Engineer: The target is a Staphylococcaceae glyoxalase/fosfomycin resistance/dioxygenase domain-containing protein.

Target sequence: MKSYWLNIPVKDVQASMDFFKQIGFEVNAGEDETLAQVMAGEQPILLFREDVLQSSMGGELTDTKAGNEFIVSFSMETNEEVDDLSRKITLNGGRVLNGPAEIRGYYGCLFTDLDGHKYNVIVM

Starting minibinder: SLEELERVLEEQAEEIAEEYGGLENLELEVDGNSVKIYYIDPETGEKILVNQYYTDNPEELEAIREYWYEKMLEAQ

The two are predicted to dock like this:
């Protein structure tokens, strides 16, 4: 095994690209309009238009309004970086569900993207 | 900008209204640098955090608070 990455479904690839770019992630366009890449540190996350990802999976996509199976966790270096991220999420249509605050011994924030996928940022 | 913030707030208010059957059962709380929006289930009294807006910019915080205060007042 050389590498792995996540593929997540999004309703609007361009809107998701704009959201992640505006909150401070490195975002790269894919080969066409159905695909983009977001870098979580050195780890890529691929954003797929829902119909394309559903076709590849051969089944129904989960409904993030009903629940989530996973949380993407990543770290930042300072509390101020988490505060800044939380503000940018507010300004760009994401939702902050917990924090920014110390949570279970770590300063962090729980938030969603435009499609309701969940992310946890912590200071380590 | 404050104009971009207002656009975001309008879009989110529309989404929340669809999700929760209007804005009548929402409650606003200001907590430091945060404006919190809760849904209060009218049958059970359950309180659910719908969104939390965080900013350390006082102008943005007041804009968010004022927007939601007025929006909720209109819904009553």
């Amino acid at each position: 095994m050389k590498s792995y990455w996540l593929n997540i479904p999004v309703k609007d690839v361009q809107a998701s690209m704009d959201f992640f770019k505006q909150i401070g992630f490195e975002v790269n366009a894919g080969e066409d309009e159905t695909l983009a890449q977001v870098m979580a540190g050195e780890q890529p996350i691929l954003l797929f238009r829902e119909d394309v990802l559903q076709s590849s999976m051969g089944g129904e996509l989960t409904d993030t309004k009903a629940g989530n199976e996973f949380i993407v966790s990543f770290s930042m270096e300072t509390n101020e970086e988490v505060d800044d991220l939380s503000r940018k999420i507010t300004l760009n249509g994401g939702r902050v569900l917990n924090g920014p605050a110390e949570i279970r011994g770590y300063y962090g924030c729980l938030f969603t993207d435009l499609d309701g996928h969940k992310y946890n940022v912590i200071v380590m | 900008s404050l104009e971009e913030l207002e656009r975001v707030l309008e879009e989110q208010a529309e989404e929340i209204a669809e999700e929760y059957g209007g804005l009548e059962n929402l409650e606003l709380e200001v907590d430091g640098n945060s404006v919190k929006i809760y849904y209060i289930d009218p049958e059970t009294g359950e309180k659910i955090l719908v969104n939390q807006y965080y900013t350390d910019n006082p102008e943005e915080l007041e804009a968010i608070r004022e927007y939601w205060y007025e929006k909720m007042l209109e819904a009553q």

Analyst: Every structure and effect described here comes from computation, not measurement.

Engineer: If the binder's Y53A+Y54I mutant were made, would it lose grip on the target?

Analyst: Yes, its predicted grip loosens. Binder Y53 rests on target T90, while Y54 covers target D83, S86, R87 and P100. The mutant has no reliable placement, perhaps because smaller side chains cannot cover that surface.

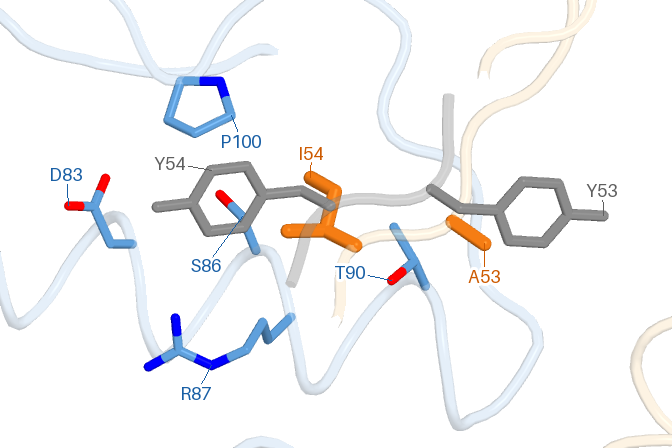
Y53A+Y54I near target D83, S86, R87, T90 and P100, with old side chains gray, new ones orange and target residues blue. The close-ups each come from a single predicted structure, whose polar contacts are dashed; some don't hold up in repeat predictions, and the text doesn't count them.

Engineer: Where does E60M stand against the parent sequence?

Analyst: Far behind in predicted binding. Binder E60 forms a salt bridge with target R87 and touches L91. Neutral methionine cannot pair charges, which may explain why no dependable pose emerges.

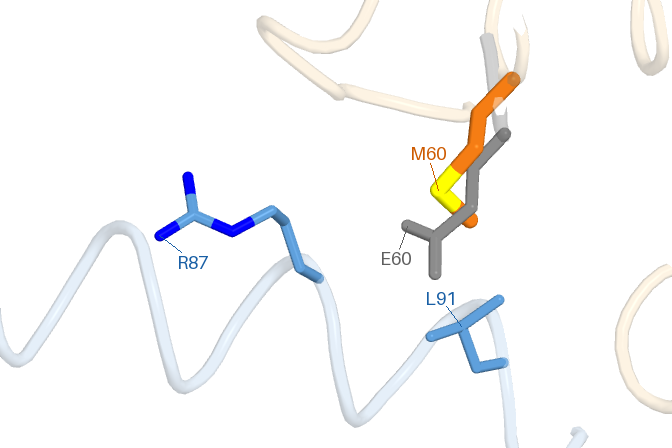
E60M beside target R87 and L91.

Engineer: Would you expect Q12H+E60D to destabilise the complex?

Analyst: Yes, likely severely. Binder Q12 hydrogen-bonds to the target backbone at G93 and G94. Histidine changes that geometry and aspartate may fall short of target R87, but the pose is uncertain and their effects are inseparable.

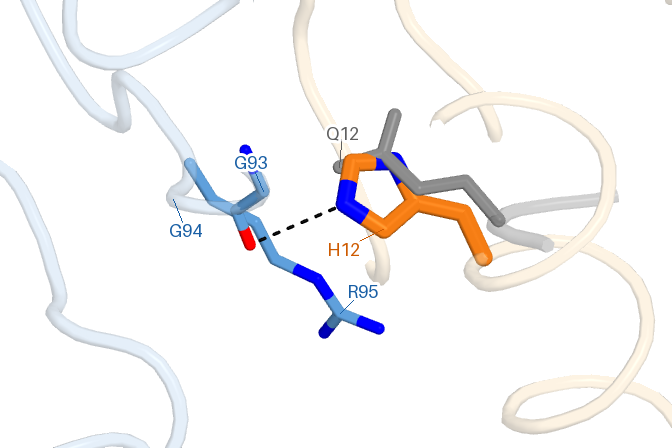
Q12H beside target G93, G94 and R95.

Engineer: Would E60R lose grip?

Analyst: Yes, its modelled grip loosens greatly, with no convincing pose. A positive charge replaces the partner of target R87, plausibly turning attraction into repulsion.

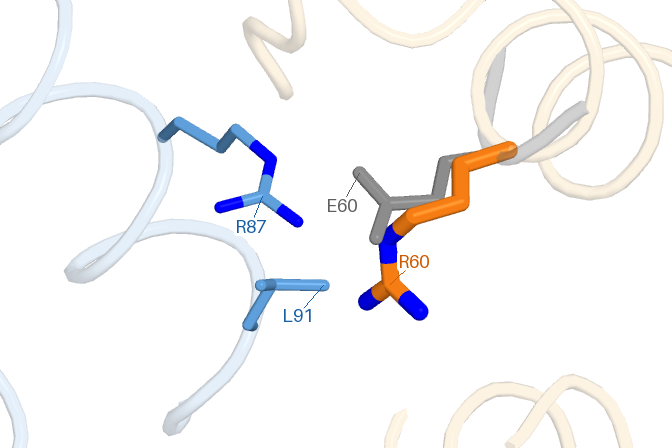
E60R overlaid on the parent pose, near target R87 and L91.

Engineer: Where does E15D+N51S stand?

Analyst: About level in predicted binding, so the parent sequence stays. The shorter side chains give up a salt bridge to target R95 and a hydrogen bond to V96. Binder I16 now leans on R95, possibly compensating, and binder V8 shifts from target N92 to G93.

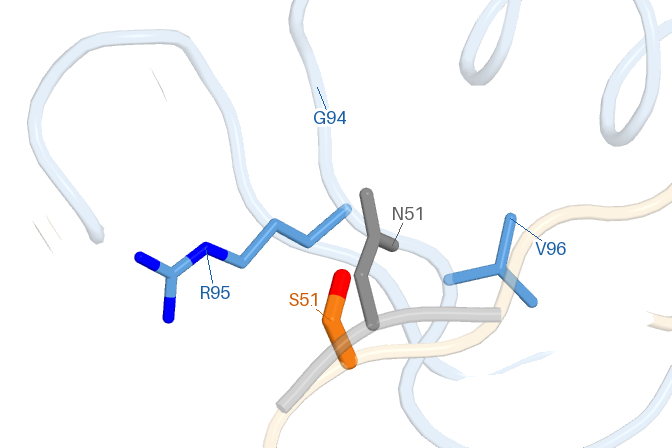
N51S beside target G94, R95 and V96.

Engineer: Would you expect E60G+I64T to destabilise the complex?

Analyst: Yes, probably by a lot, and its placement is unclear. Binder I64 only grazes target T90 in the parent sequence. Glycine removes the charge facing target R87 and may also weaken the binder's second helix.

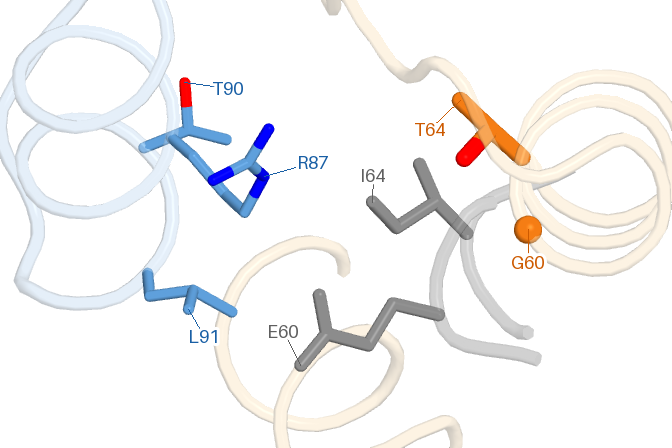
E60G+I64T near target R87, T90 and L91.

Engineer: Would T55Q loosen the binder's grip?

Analyst: Yes, sharply, by prediction. Binder T55 sits in a loop, touching and hydrogen-bonding to target R87. Glutamine is also polar but may be too long, though no trustworthy pose confirms this.

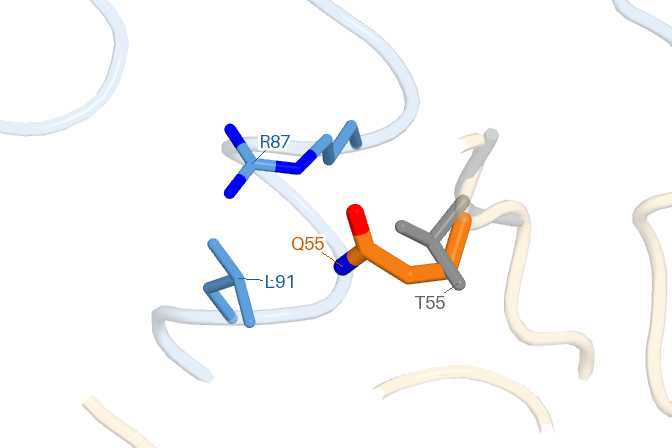
T55Q overlaid on the parent pose, near target R87 and L91.

Engineer: How does E11S+Y54Q compare with the parent sequence?

Analyst: Ahead in predicted binding, so it becomes the parent sequence. Binder position 11 has no steady contact either way, and Q54 keeps only tyrosine's packing against target R87. Binder Q12 switches a hydrogen bond from target G93 to T90, binder V8 replaces L5 against target L91, and binder Q52 loses its bond to target G99. These shifts don't clearly explain the gain.

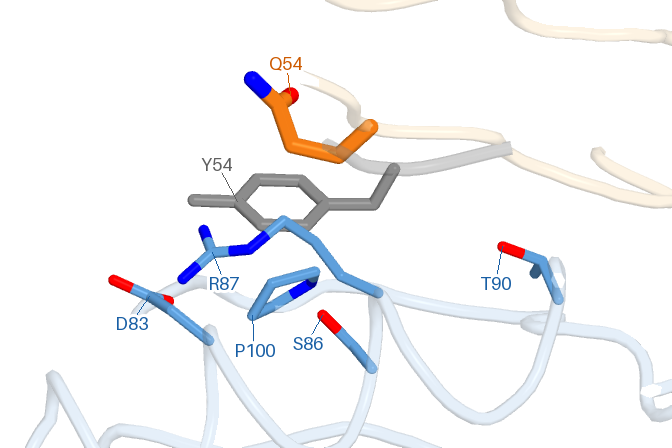
Y54Q near target D83, S86, R87, T90 and P100.

Engineer: Would you expect N51M+Q52I to destabilise the complex?

Analyst: Yes, a large loss is likely, with no settled pose. Both positions lie in the binder's third strand and hydrogen-bond to the backbone of target V96. Two nonpolar replacements may disturb that pairing.

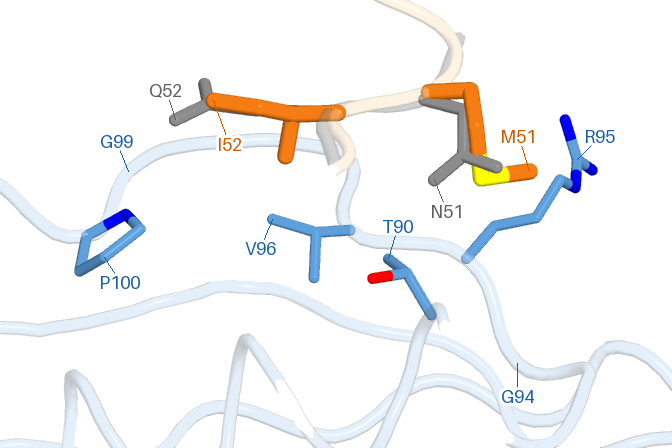
N51M+Q52I overlaid on the parent pose, near target G94, R95 and V96.

Engineer: If V50I were made, would it lose grip?

Analyst: Yes, its computed grip loosens greatly, leaving its placement uncertain. Binder V50 hydrogen-bonds to target R95 through its backbone, which isoleucine could also do, so the contacts offer no explanation.

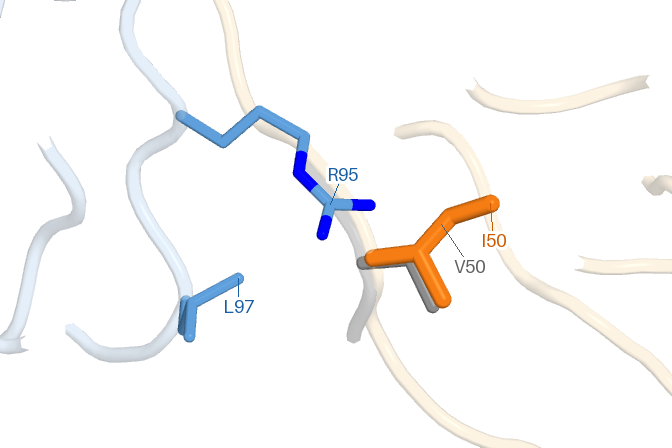
V50I beside target R95 and L97.

Engineer: Where does L49Y stand?

Analyst: Far behind in predicted binding, without a reliable pose. Binder L49 makes a hydrophobic contact with target L97, where a bulky ring may fit poorly.

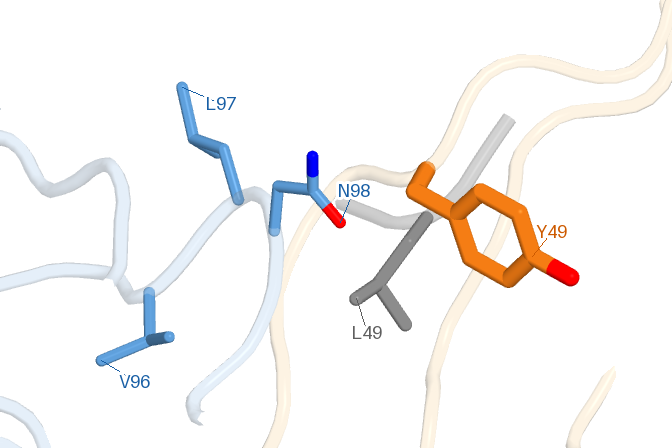
L49Y near target V96, L97 and N98.

Engineer: Would you expect E18H+Q54V to destabilise the complex?

Analyst: Yes, likely severely. Binder E18 lies against target K65, and binder Q54 against target R87. Losing an acid and a long polar side chain beside these positive residues may hurt, but the new contacts are unresolved.

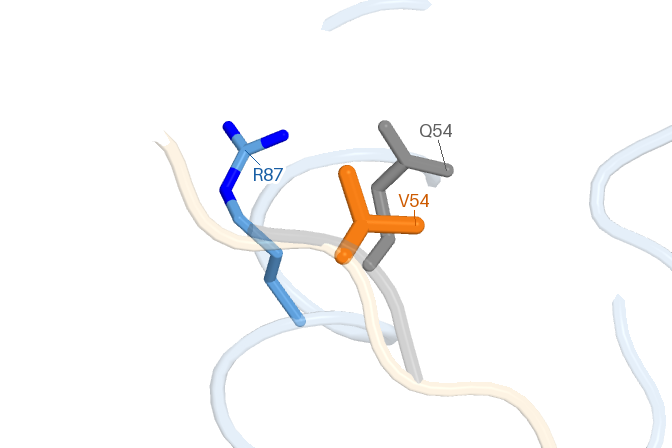
Q54V beside target R87.

Engineer: Would Q52S lose grip?

Analyst: No, its predicted grip tightens, and the replacement joins the parent sequence. Serine keeps both the packing and the backbone-to-backbone hydrogen bond with target V96. A smaller side chain may ease strand pairing, though the unchanged contacts don't establish that.

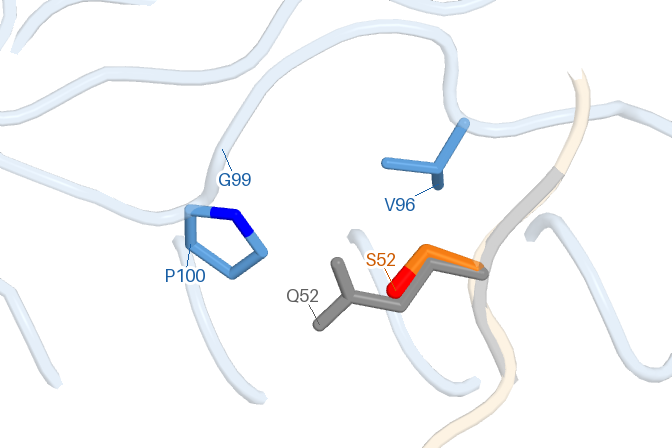
Q52S near target V96, G99 and P100.

Engineer: Where does Q12R+Y53F stand?

Analyst: Far behind in modelled binding, with no dependable placement. Binder Q12 bonds to the target backbone at T90 and G94, where arginine may be too large. Phenylalanine keeps the ring that meets T90 but drops its hydroxyl, so either replacement could be responsible.

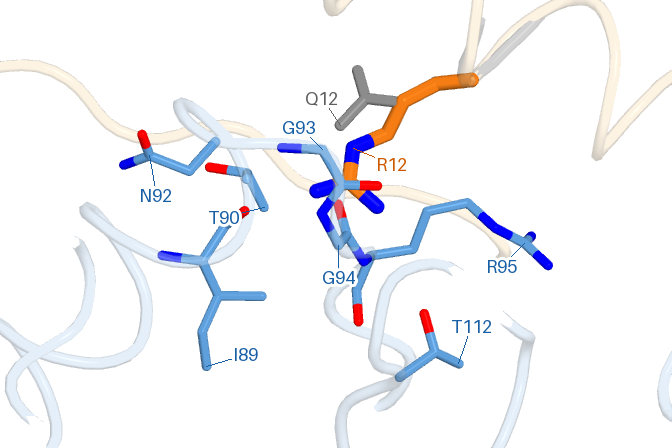
Q12R overlaid on the parent pose, near target T90, G93 and G94.

Engineer: Would you expect L49I to destabilise the complex?

Analyst: Yes, probably by a wide margin. Isoleucine still touches target L97, while binder E18 loses a salt bridge to target K65. Branching nearer the backbone may subtly alter the fit.

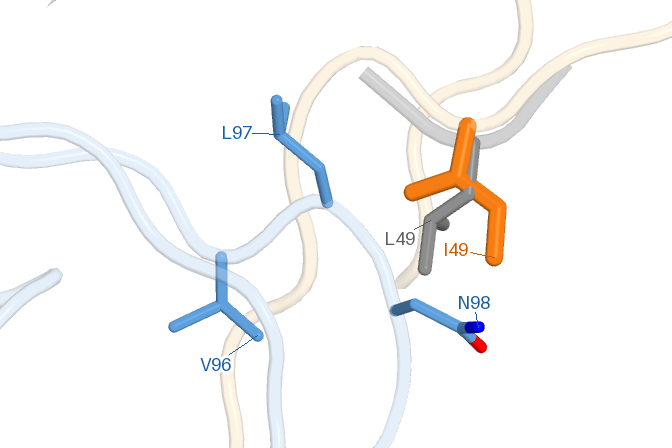
L49I near target V96, L97 and N98.

Engineer: If V50I+Q54Y were made, would it lose grip?

Analyst: No, its predicted grip tightens, making it the parent sequence. Where binder Q54 only brushes target R87, tyrosine covers D83, S86, R87 and P100, and its backbone bonds to T90. Binder T55 regains its bond to R87, while I50 loses the backbone bond to target R95. V50I alone hurts before Q52S is present, and position 54 improves in both directions with different partners, so context appears to matter.

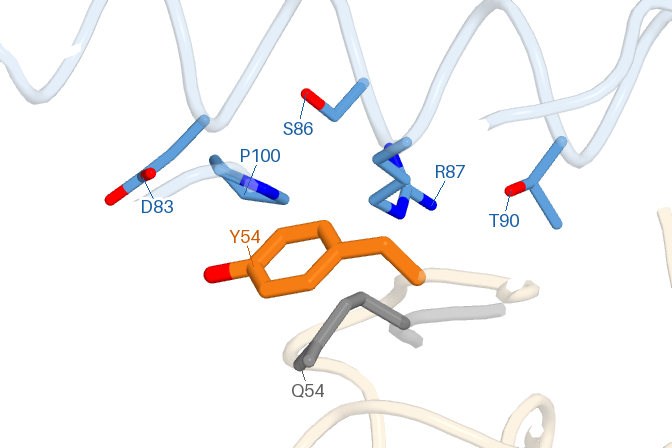
Q54Y near target D83, S86, R87, T90 and P100.

Engineer: How does N51A+Y54E compare?

Analyst: Far behind in predicted binding, with its pose in doubt. Alanine lacks the amide that bonds to target V96. Glutamate gives up tyrosine's broad packing and might repel target D83.

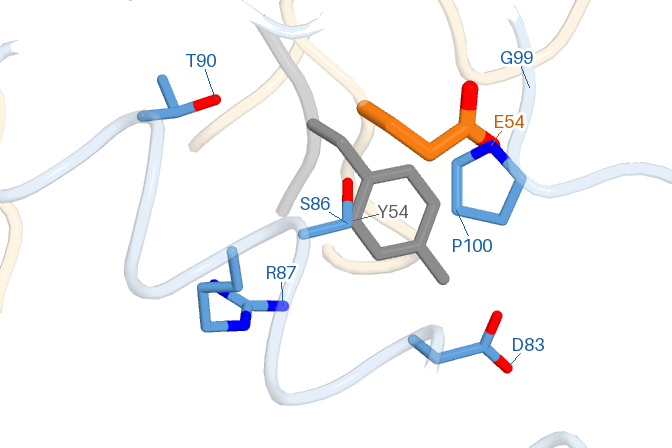
Y54E near target D83, S86, R87, T90 and P100.

Engineer: Would you expect Q12G+I16D to destabilise the complex?

Analyst: Yes, likely severely. Binder D16 turns a faint contact with target R95 into a salt bridge, but binder E19 loses its own bridge there. Glycine drops the bonds to target G93 and G94 and may loosen the binder's first helix.

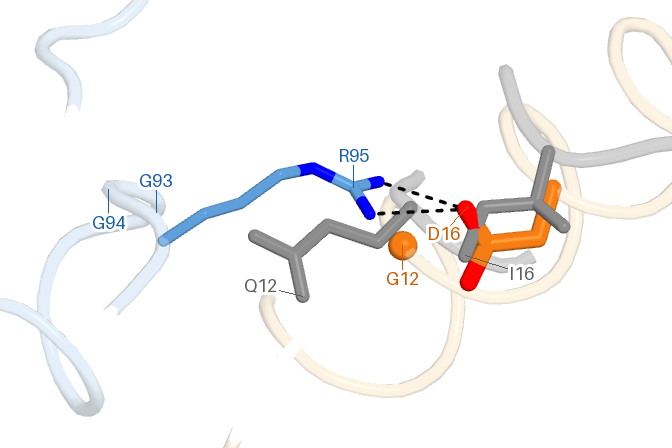
Q12G+I16D near target G93, G94 and R95.

Engineer: Which design is best overall?

Analyst: The one carrying E11S+V50I+Q52S, with Y54 restored. Its predicted binding is far better than the starting design's, and its interface is confidently modelled.

Final sequence: SLEELERVLESQAEEIAEEYGGLENLELEVDGNSVKIYYIDPETGEKILINSYYTDNPEELEAIREYWYEKMLEAQ

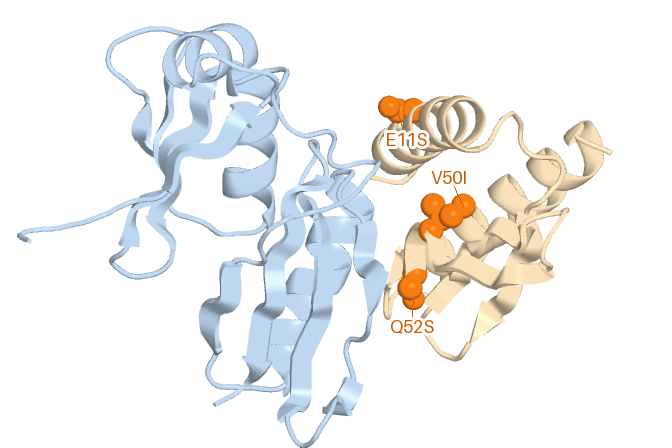
The final complex, with the target pale blue, the binder pale orange and side chains differing from the start as orange spheres.

Engineer: What does this target want from a binder?

Analyst: The predictions favor a binder strand paired with target V96, carrying a small serine at 52 and leucine at 49 against target L97. Binder Y53 and Y54 cover the target helix around R87 and T90, although glutamine at 54 works in one combination.

They also favor glutamate at 60 and threonine at 55 to hold target R87, and glutamine at 12 to bond with the target backbone at G93 and G94. Binder E15, E19 and N51 surround target R95, where shortening 15 and 51 together is tolerated.

They argue against replacing binder E60 or Q12, though Q12 changes only in pairs, and against glutamine at 55, tyrosine or isoleucine at 49, and nonpolar residues at both 51 and 52. Even a conservative replacement such as V50I needs judging in its own sequence context.